# Varying a nanobody against an archaeal peroxiredoxin

The target, an archaeal peroxiredoxin: MQGGARREEGDDKAQRGEEGKEEGQEVHIVLVSKEASRAYPAFVLALGSVAMGAKCKVYCTMDALEIVKKGGASKITLAGAPSLEKYLKDAIAAGVKVTACGPSKEMLIQMGIRKDTLEEGVEFEDVIGFLNEALPAAKKGGMIVFL

The starting nanobody: QVQLVESGGGLVQAGGSLRLSCAASGRPGLFLIMGWYRQAPGKQRELVAAIIVYITPNYGDFVKGRFTISRGNAKNTVYLQMNSLSVEDTAVYYCAASNNLRAAINPARPELWDYWGQGTQVTVSS

Modelled complex:
């Protein structure tokens, strides 16, 4: 059963109004690059998404993993702009979920790897874990953005 | 069309506080960035504070924690709370807004901002 939502409620659809039918938009951003011209927009879009009421995730992979290692975002700068670290930390504080591509949680435990290599608030997430959330979200009209 | 209206300027004694308000009209959605610039006589406009999508504040170096930008309850409204004012803060304060991504990324570049208010005078007496 697909989660209990009635597909067709026999009769009175007009009265289903706001009864838990509306979900906030979901925005999934896959950040691949550590270039400032890609990383800064990624976090501005993430901040904008949550400001508009959306649930937002930034999934960092490839070169972008350097951004979410401890101290990594502070090395990404753009002349005249605040450091990328400020945007990363503000995004996390605003409720953006930031994850780093890595082994599954079970593999991390088996390997004895702790989360202390990542910036505070960033979790490891493997690609299957990402897709398990992103695909259902996209089916409901959510956004997936690659940078 | 888009209009930015500042209020709350005036005369204040050194050490005092002042709160500026800005309301934007003529646009149904959010601005990507709103903020405050100032210009003292004989000086260039300089960033005082900006807030990206009402979440991420950025401040000019001279602010040193004395000012706070915040969103209002009304859509497209921002405030600037200015504390510990000194005579060096005397200037015309301008509200600004933009949907330009480059302005949100680098708010200290005034040429990147799309819309400007007419300004409100803040005068700090010794």
């Amino acid at each position: 059963m697909q989660g209990g939502a009635r597909r067709e409620e026999g009769d009175d659809k007009a009265q289903r109004g706001e009864e838990g039918k509306e979900e906030g938009q979901e925005v999934h951003i896959v950040l691949v690059s550590k270039e400032a011209s890609r990383a800064y927009p990624a976090f501005v879009l993430a901040l904008g998404s949550v400001a508009m009421g959306a649930k937002c995730k930034v999934y960092c992979t490839m070169d972008a993993l350097e951004i979410v290692k401890k101290g990594g975002a502070s090395k990404i700068t753009l002349a005249g702009a605040p450091s990328l670290e400020k945007y990363l930390k503000d995004a996390i504080a605003a409720g953006v979920k930031v994850t780093a591509c890595g082994p599954s949680k079970e593999m991390l435990i088996q390997m004895g790897i702790r989360k202390d290599t990542l910036e505070e608030g960033v979790e490891f997430e493997d690609v299957i874990g990402f897709l398990n959330e992103a695909l259902p979200a996209a089916k409901k009209g959510g956004m997936i953005v690659f940078l | 069309q888009v209009q930015l209206v500042e209020s709350g300027g005036g005369l204040v004694q050194a050490g005092g506080s002042l709160r500026l308000s800005c309301a934007a009209s003529g646009r149904p959605g959010l601005f990507l960035i709103m903020g405050w610039y100032r210009q003292a006589p004989g000086k260039q406009r300089e960033l005082v504070a900006a807030i990206i999508v009402y979440i991420t504040p950025n401040y000019g170096d001279f602010v040193k924690g004395r000012f706070t930008i915040s969103r209002g309850n009304a859509k497209n409204t921002v405030y600037l709370q200015m504390n510990s004012l000194s005579v060096e803060d005397t200037a015309v304060y301008y509200c600004a807004a933009s949907n330009n991504l480059r302005a949100a990324i680098n708010p200290a570049r005034p040429e990147l901002w799309d819309y400007w208010g007419q300004g409100t005078q803040v005068t700090v007496s010794s």

The target site combines a largely hydrophobic helical stretch from Tyr40 to Ala51, a loop from Leu78 to Pro82, and a helix bearing Lys86, Tyr87, Asp90 and Ala94. The nanobody meets it mainly through its CDR2 and CDR3 loops. Numbering is sequential along each chain, with no antibody scheme applied.

Nothing here has been measured: all structures and effects on binding are computed predictions. Each design mutates the best nanobody so far, the incumbent.

## Ile55 to Ala, Asn106 to Met

Ile55 in CDR2 touches target Leu47 and Ala94. Asn106 in CDR3 hydrogen-bonds to the backbone of target Ala79 and rests against Gly80 and Ala81. With both mutations included, the binder is predicted to far outbind the start, and it becomes the incumbent.

Met106 trades the hydrogen bond for contact with target Leu78, and Ala55 meets Asp90. Binder Tyr54 and Thr56 gain contacts while Val53 loses some. A smaller residue 55 may let CDR2 settle, and methionine may suit the nonpolar loop.

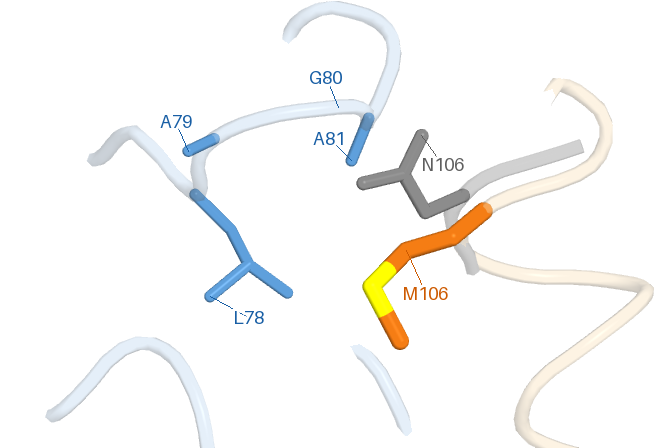
Asn106 (gray) to Met (orange), beside target Leu78 through Ala81 (blue). Each close-up shows one of several predicted models, with close polar atoms joined by dashes; the discussion ignores those that don't recur across predictions.

## Tyr54 to Arg, Ile105 to Tyr

Tyr54 in CDR2 lies against target Val50 and Ala51, while Ile105 in CDR3 covers target Tyr40, Pro41 and Val44. Binding-wise, this variant is predicted to be impaired.

Arg54 leaves target Val50 and bonds to the Ala94 backbone, and Tyr105 adds target Leu78. Despite the added contacts, charge and aromatic bulk may fit these hydrophobic patches poorly.

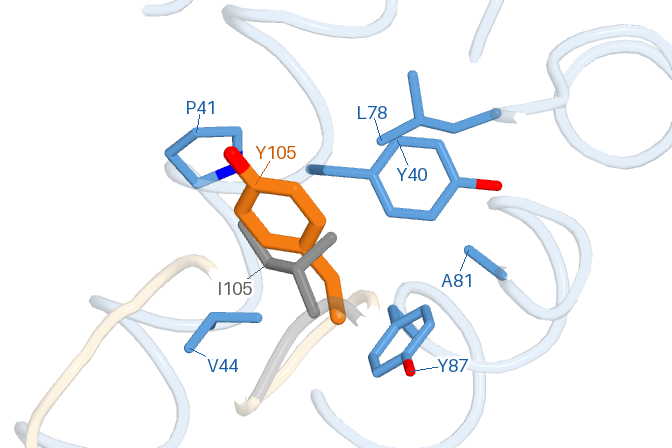
Ile105 to Tyr, with target Tyr40, Pro41, Val44 and Leu78.

## Tyr54 to Ile, Thr56 to Asp, Ile105 to Phe

The same two positions change along with Thr56, a CDR2 residue that hydrogen-bonds to target Lys86 and Asp90. With these mutations, the design likely ranks far below the incumbent as a binder.

No reliable binding geometry emerges, so contacts cannot explain the drop. Repulsion between the new aspartate and target Asp90 is one possibility.

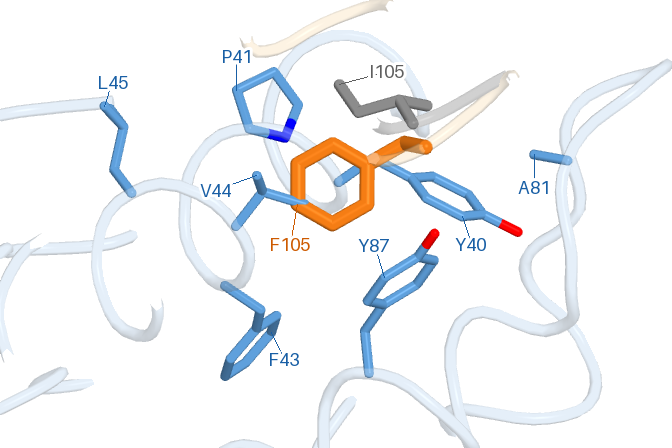
Ile105 to Phe, laid onto the incumbent's pose near target Tyr40, Pro41 and Val44.

## Tyr54 to Leu, Asn58 to Phe

Tyr54 touches target Val50 and Ala51, and Asn58, also in CDR2, touches target Pro82 and Lys86. As long as it carries both mutations, the binder is expected to outbind the incumbent, so the pair is carried forward.

Leu54 keeps the tyrosine's partners and adds target Ala94. Phe58 rests on target Pro82, and binder Leu32 now reaches target Val44. Better hydrophobic packing at either mutated position could account for the gain.

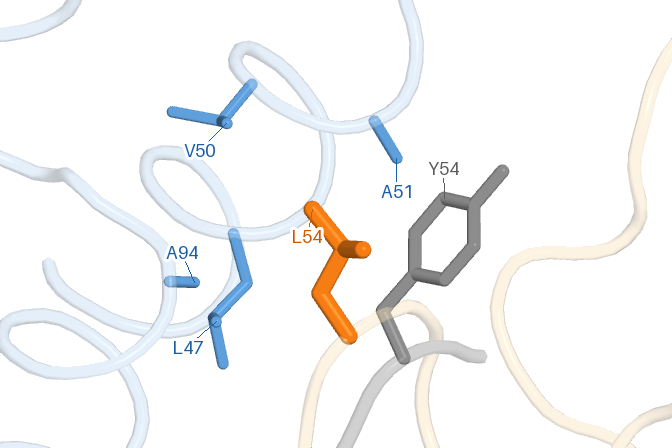
Tyr54 to Leu, among target Leu47, Val50, Ala51 and Ala94.

## Leu32 to Phe, Ala55 to Lys

Leu32 in CDR1 contacts target Val44, and Ala55 sits against target Asp90. Predicted binding is severely impaired in this variant.

The nanobody cannot be placed with confidence. Lysine could in principle pair with aspartate, but there may be too little room for one or both larger side chains.

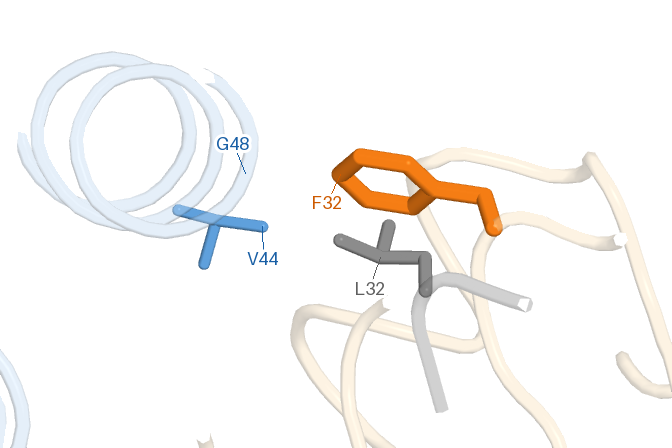
Leu32 to Phe, near target Val44 and Gly48.

## Pro28 to Gln, Gly29 to Glu, Ile52 to Val

Pro28 and Gly29 in CDR1 make no lasting contact, while Ile52 in CDR2 touches target Leu47 and Tyr87. With all three mutations, the design is predicted to rank above the incumbent, and replaces it.

Gln28 and Glu29 stay off the interface, Val52 keeps only target Tyr87, and binder Ile105 loses a backbone hydrogen bond to that tyrosine. These contacts do not explain the improvement.

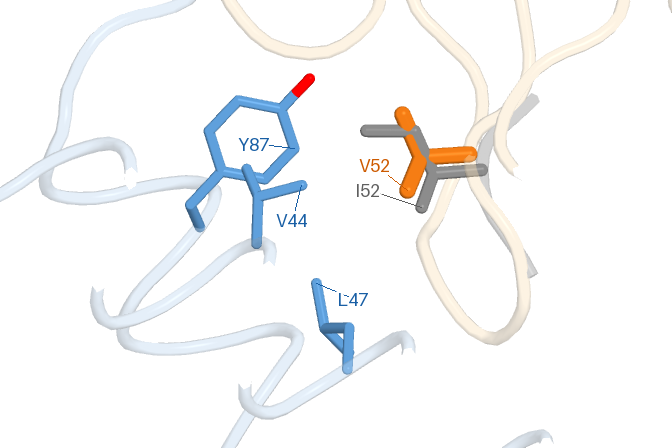
Ile52 to Val, with target Val44, Leu47 and Tyr87.

## Thr56 to Ile, Phe58 to Leu

Thr56 bonds to target Lys86 and Asp90 through both backbone and side chain, and Phe58 covers target Ala81 and Pro82. With this pair included, the binder is expected to underperform the incumbent by a wide margin.

Ile56 keeps the backbone bonds but has no hydroxyl for the others, and Leu58 swaps target Ala81 for Lys86. Binder Val52, Pro107 and Ala108 also lose interactions, suggesting a disturbance that spreads into CDR3.

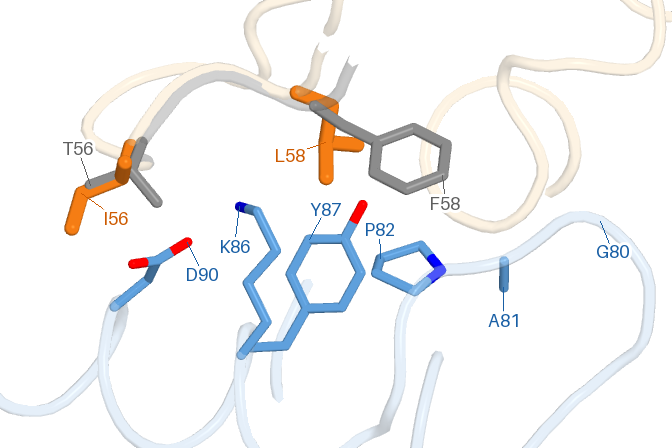
Thr56 to Ile and Phe58 to Leu, with target Pro82, Lys86 and Asp90.

## Leu54 to Met, Thr56 to Leu

Leu54 nestles against target Val50, Ala51 and Ala94, while Thr56 engages target Lys86 and Asp90. In modelled binding, the variant is impaired.

Met54 keeps the same partners, whereas Leu56 loses the side-chain hydrogen bonds. The missing hydroxyl is the likelier cause, though the pairing cannot prove it.

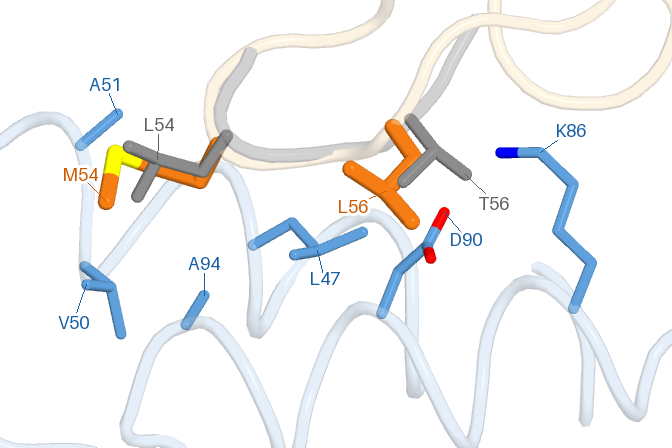
Leu54 to Met and Thr56 to Leu, with target Val50, Ala51, Lys86 and Asp90.

## Thr56 to Asn, Ala108 to Ile

The hydrogen-bonding Thr56 changes alongside CDR3's Ala108, which touches target Gly80 and bonds to it backbone to backbone. With these mutations, the binder's predicted rank is below the incumbent's.

The Asn56 side chain bonds to target Asp90 but not Lys86. Ile108 still touches target Gly80, without the hydrogen bond. Either loss could matter, and polarity alone apparently does not reproduce threonine's geometry.

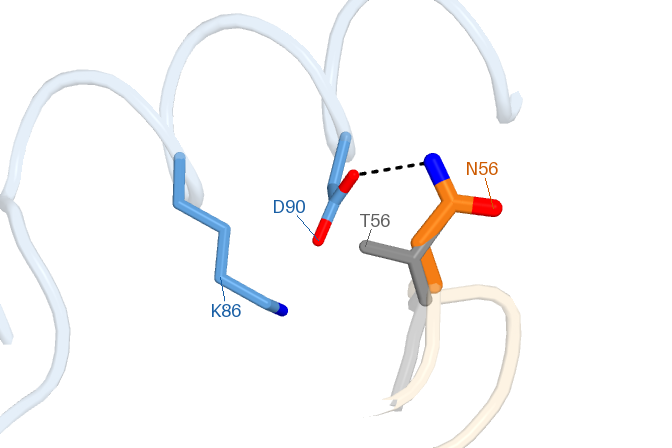
Thr56 to Asn, beside target Lys86 and Asp90.

## Val52 to Lys, Ile105 to Ser

Val52 leans on target Tyr87, and Ile105 on target Tyr40, Pro41 and Val44. Carrying both mutations, the binder is predicted to fall far short of the incumbent.

Its placement is too uncertain to read contacts from. Burying a charge at 52 and shrinking the hydrophobic side chain at 105 are both plausible costs.

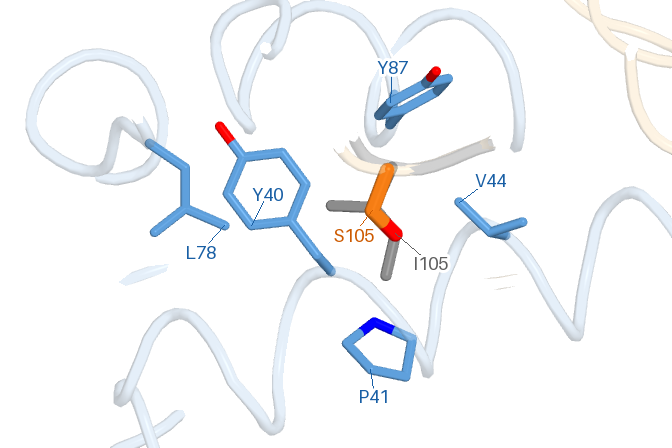
Ile105 to Ser, laid onto the incumbent's pose near target Tyr40, Pro41 and Val44.

## Leu32 to Lys, Leu54 to Ile

Leu32 touches target Val44, and Leu54 touches target Val50, Ala51 and Ala94. Binding-wise, the variant is computed to be essentially unchanged, so the incumbent stays.

Lys32 makes no steady contact, while Ile54 keeps leucine's partners and adds target Leu47. Binder Ala55 gains a contact as Val53 and Leu101 lose some packing. The Leu32 contact may be dispensable, or gains may offset losses.

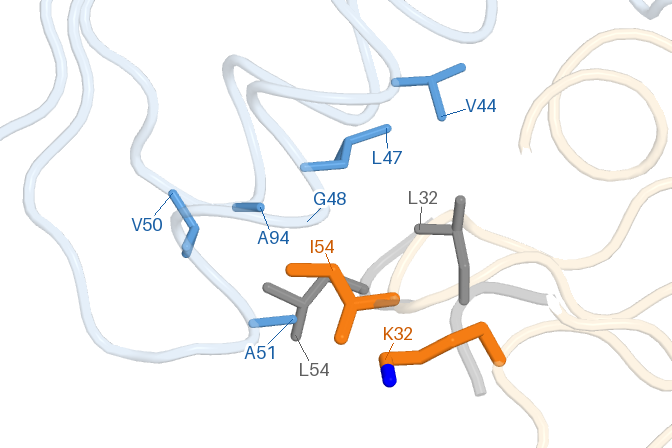
Leu54 to Ile and Leu32 to Lys, with target Val44, Leu47, Val50 and Ala94.

## Leu54 to Gly, Phe58 to Asp

Leu54 bridges target Val50, Ala51 and Ala94, while Phe58 lies over target Ala81 and Pro82. With both replaced, the design is expected to rank below the incumbent.

Gly54 only grazes the target, Asp58 retains just target Pro82, and binder Ala108 parts from target Gly80. Lost hydrophobic surface probably contributes.

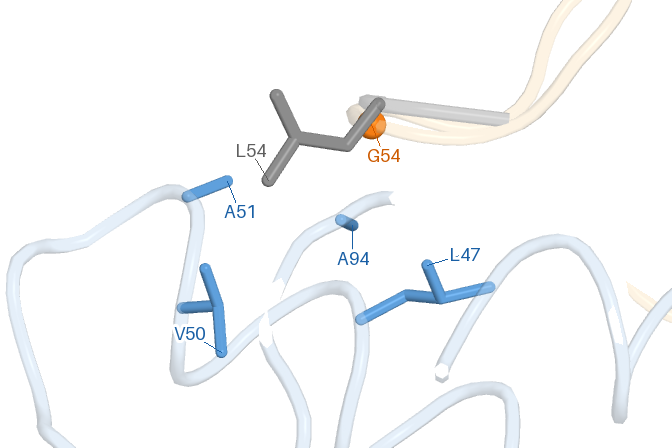
Leu54 to Gly, with target Leu47, Val50, Ala51 and Ala94.

## Leu54 to Glu, Met106 to Phe

Leu54 occupies the same nonpolar patch, and Met106 touches target Leu78. As long as both mutations are included, the binder is predicted to underperform the incumbent.

Glu54 loses target Ala94, while Phe106 adds target Ala81. Binder Leu30 reaches target Ala51, but Ala108 again lets go of target Gly80. A carboxylate in nonpolar surroundings, or a shifted CDR3, may outweigh the gains.

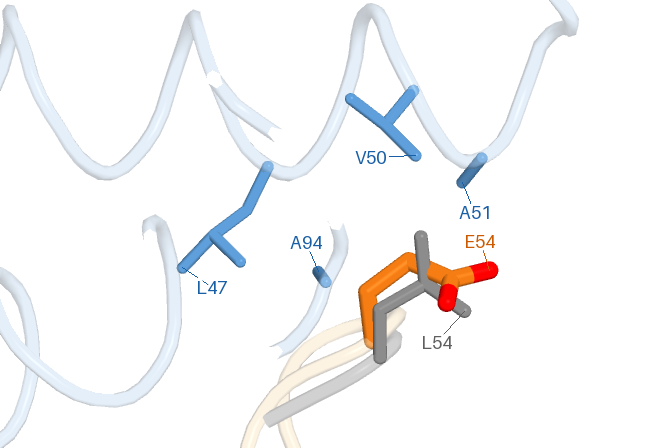
Leu54 to Glu, near target Val50, Ala51 and Ala94.

## Ile105 to Phe, Ala108 to Gly

Ile105 covers target Tyr40, Pro41 and Val44, and Ala108 holds target Gly80. Computed binding is impaired.

Phe105 keeps target Tyr40 but exchanges the others for Leu78, which binder Met106 loses. Gly108 disengages, although binder Leu30 and Ala104 gain contacts. The ring may crowd its neighbor, and glycine may loosen the loop.

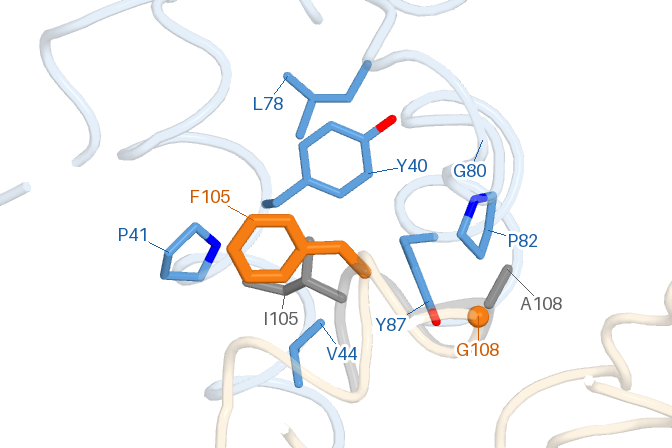
Ile105 to Phe and Ala108 to Gly, with target Tyr40, Leu78 and Gly80.

## Ala55 to His, Ala104 to Leu, Pro107 to Met

Ala55 touches target Asp90. In CDR3, the Ala104 backbone bonds to target Tyr87, and Pro107 meets target Pro82. With these mutations, the binder likely ranks far below the incumbent in predicted affinity.

There is no dependable complex to inspect. All three replacements are larger, so crowding is a reasonable guess.

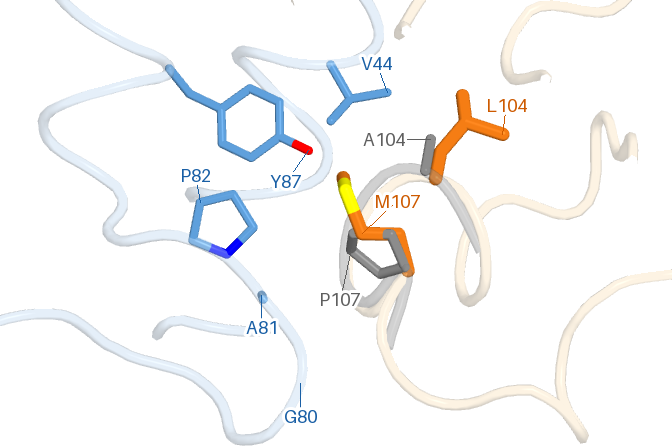
Pro107 to Met and Ala104 to Leu, with target Val44, Pro82 and Tyr87.

## Phe58 to Trp, Ile105 to Gln

Phe58 contacts target Ala81 and Pro82, and Ile105 contacts target Tyr40, Pro41 and Val44. With this pair included, the binder is expected to trail the incumbent.

Trp58 spreads onto target Gly80 and Lys86, while Gln105 loses target Val44. A polar amide on a hydrophobic surface may be the cost, though the bigger ring could also be responsible.

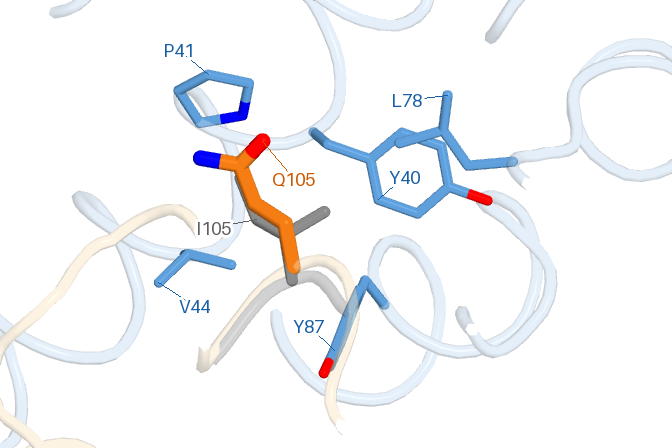
Ile105 to Gln, beside target Tyr40, Pro41 and Val44.

## Ala104 to Gly, Ile105 to Met

Ala104 makes its backbone bond to target Tyr87, next to Ile105 on target Tyr40, Pro41 and Val44. Predicted binding is about unchanged, and the incumbent remains.

Gly104 keeps the bond, which needs no side chain. Met105 loses target Val44 just as glutamine does, suggesting that nonpolar character matters more than that particular contact.

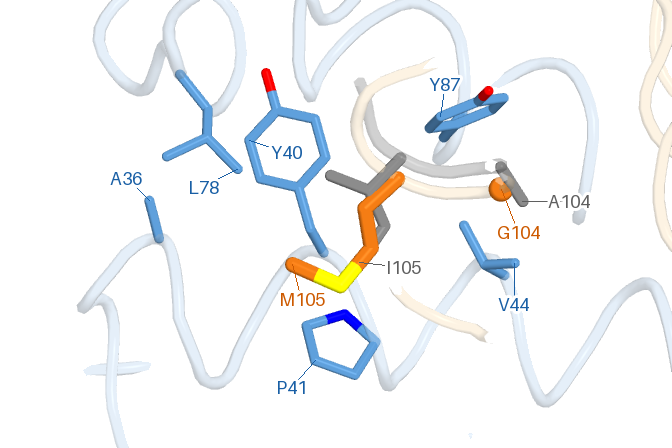
Ile105 to Met and Ala104 to Gly, with target Tyr40, Pro41, Val44 and Tyr87.

## What this target wants

The best design of the series: QVQLVESGGGLVQAGGSLRLSCAASGRQELFLIMGWYRQAPGKQRELVAAIVVLATPFYGDFVKGRFTISRGNAKNTVYLQMNSLSVEDTAVYYCAASNNLRAAIMPARPELWDYWGQGTQVTVSS

It carries Pro28 to Gln, Gly29 to Glu, Ile52 to Val, Tyr54 to Leu, Ile55 to Ala, Asn58 to Phe and Asn106 to Met. It is predicted to bind far better than the start, with a confidently modelled interface.

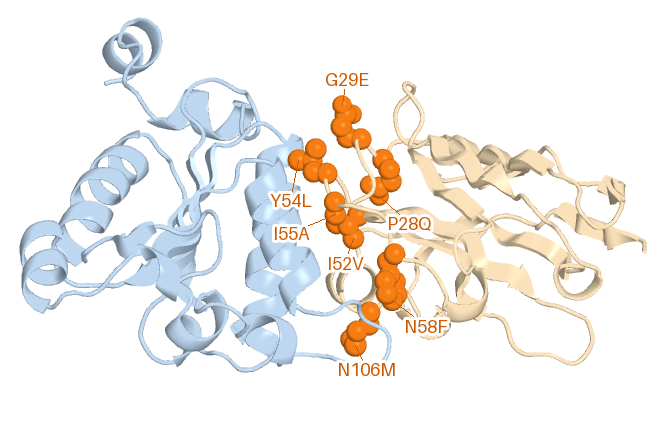
The final complex, with the target pale blue, the binder pale orange and side chains that differ from the start as orange spheres.

Because the mutations come in groups, preferences at single positions are inferences. In CDR2, the predictions favor leucine or isoleucine at 54 against target Val50, Ala51 and Ala94, a small residue at 55, and phenylalanine at 58 over target Pro82. They favor valine at 52 beside target Tyr87, and threonine at 56, whose hydroxyl engages both target Lys86 and Asp90.

In CDR3, they favor isoleucine or methionine at 105 against target Tyr40 and Pro41, methionine at 106 against target Leu78, and alanine at 108 with its backbone bond to target Gly80 intact.

They disfavor designs that replace Thr56, put charge at 52 or 54, add bulk at 55, or place an aromatic or polar residue at 105. The favored binder fits the nonpolar patches without crowding them and preserves the hydrogen bonds at 56 and 108.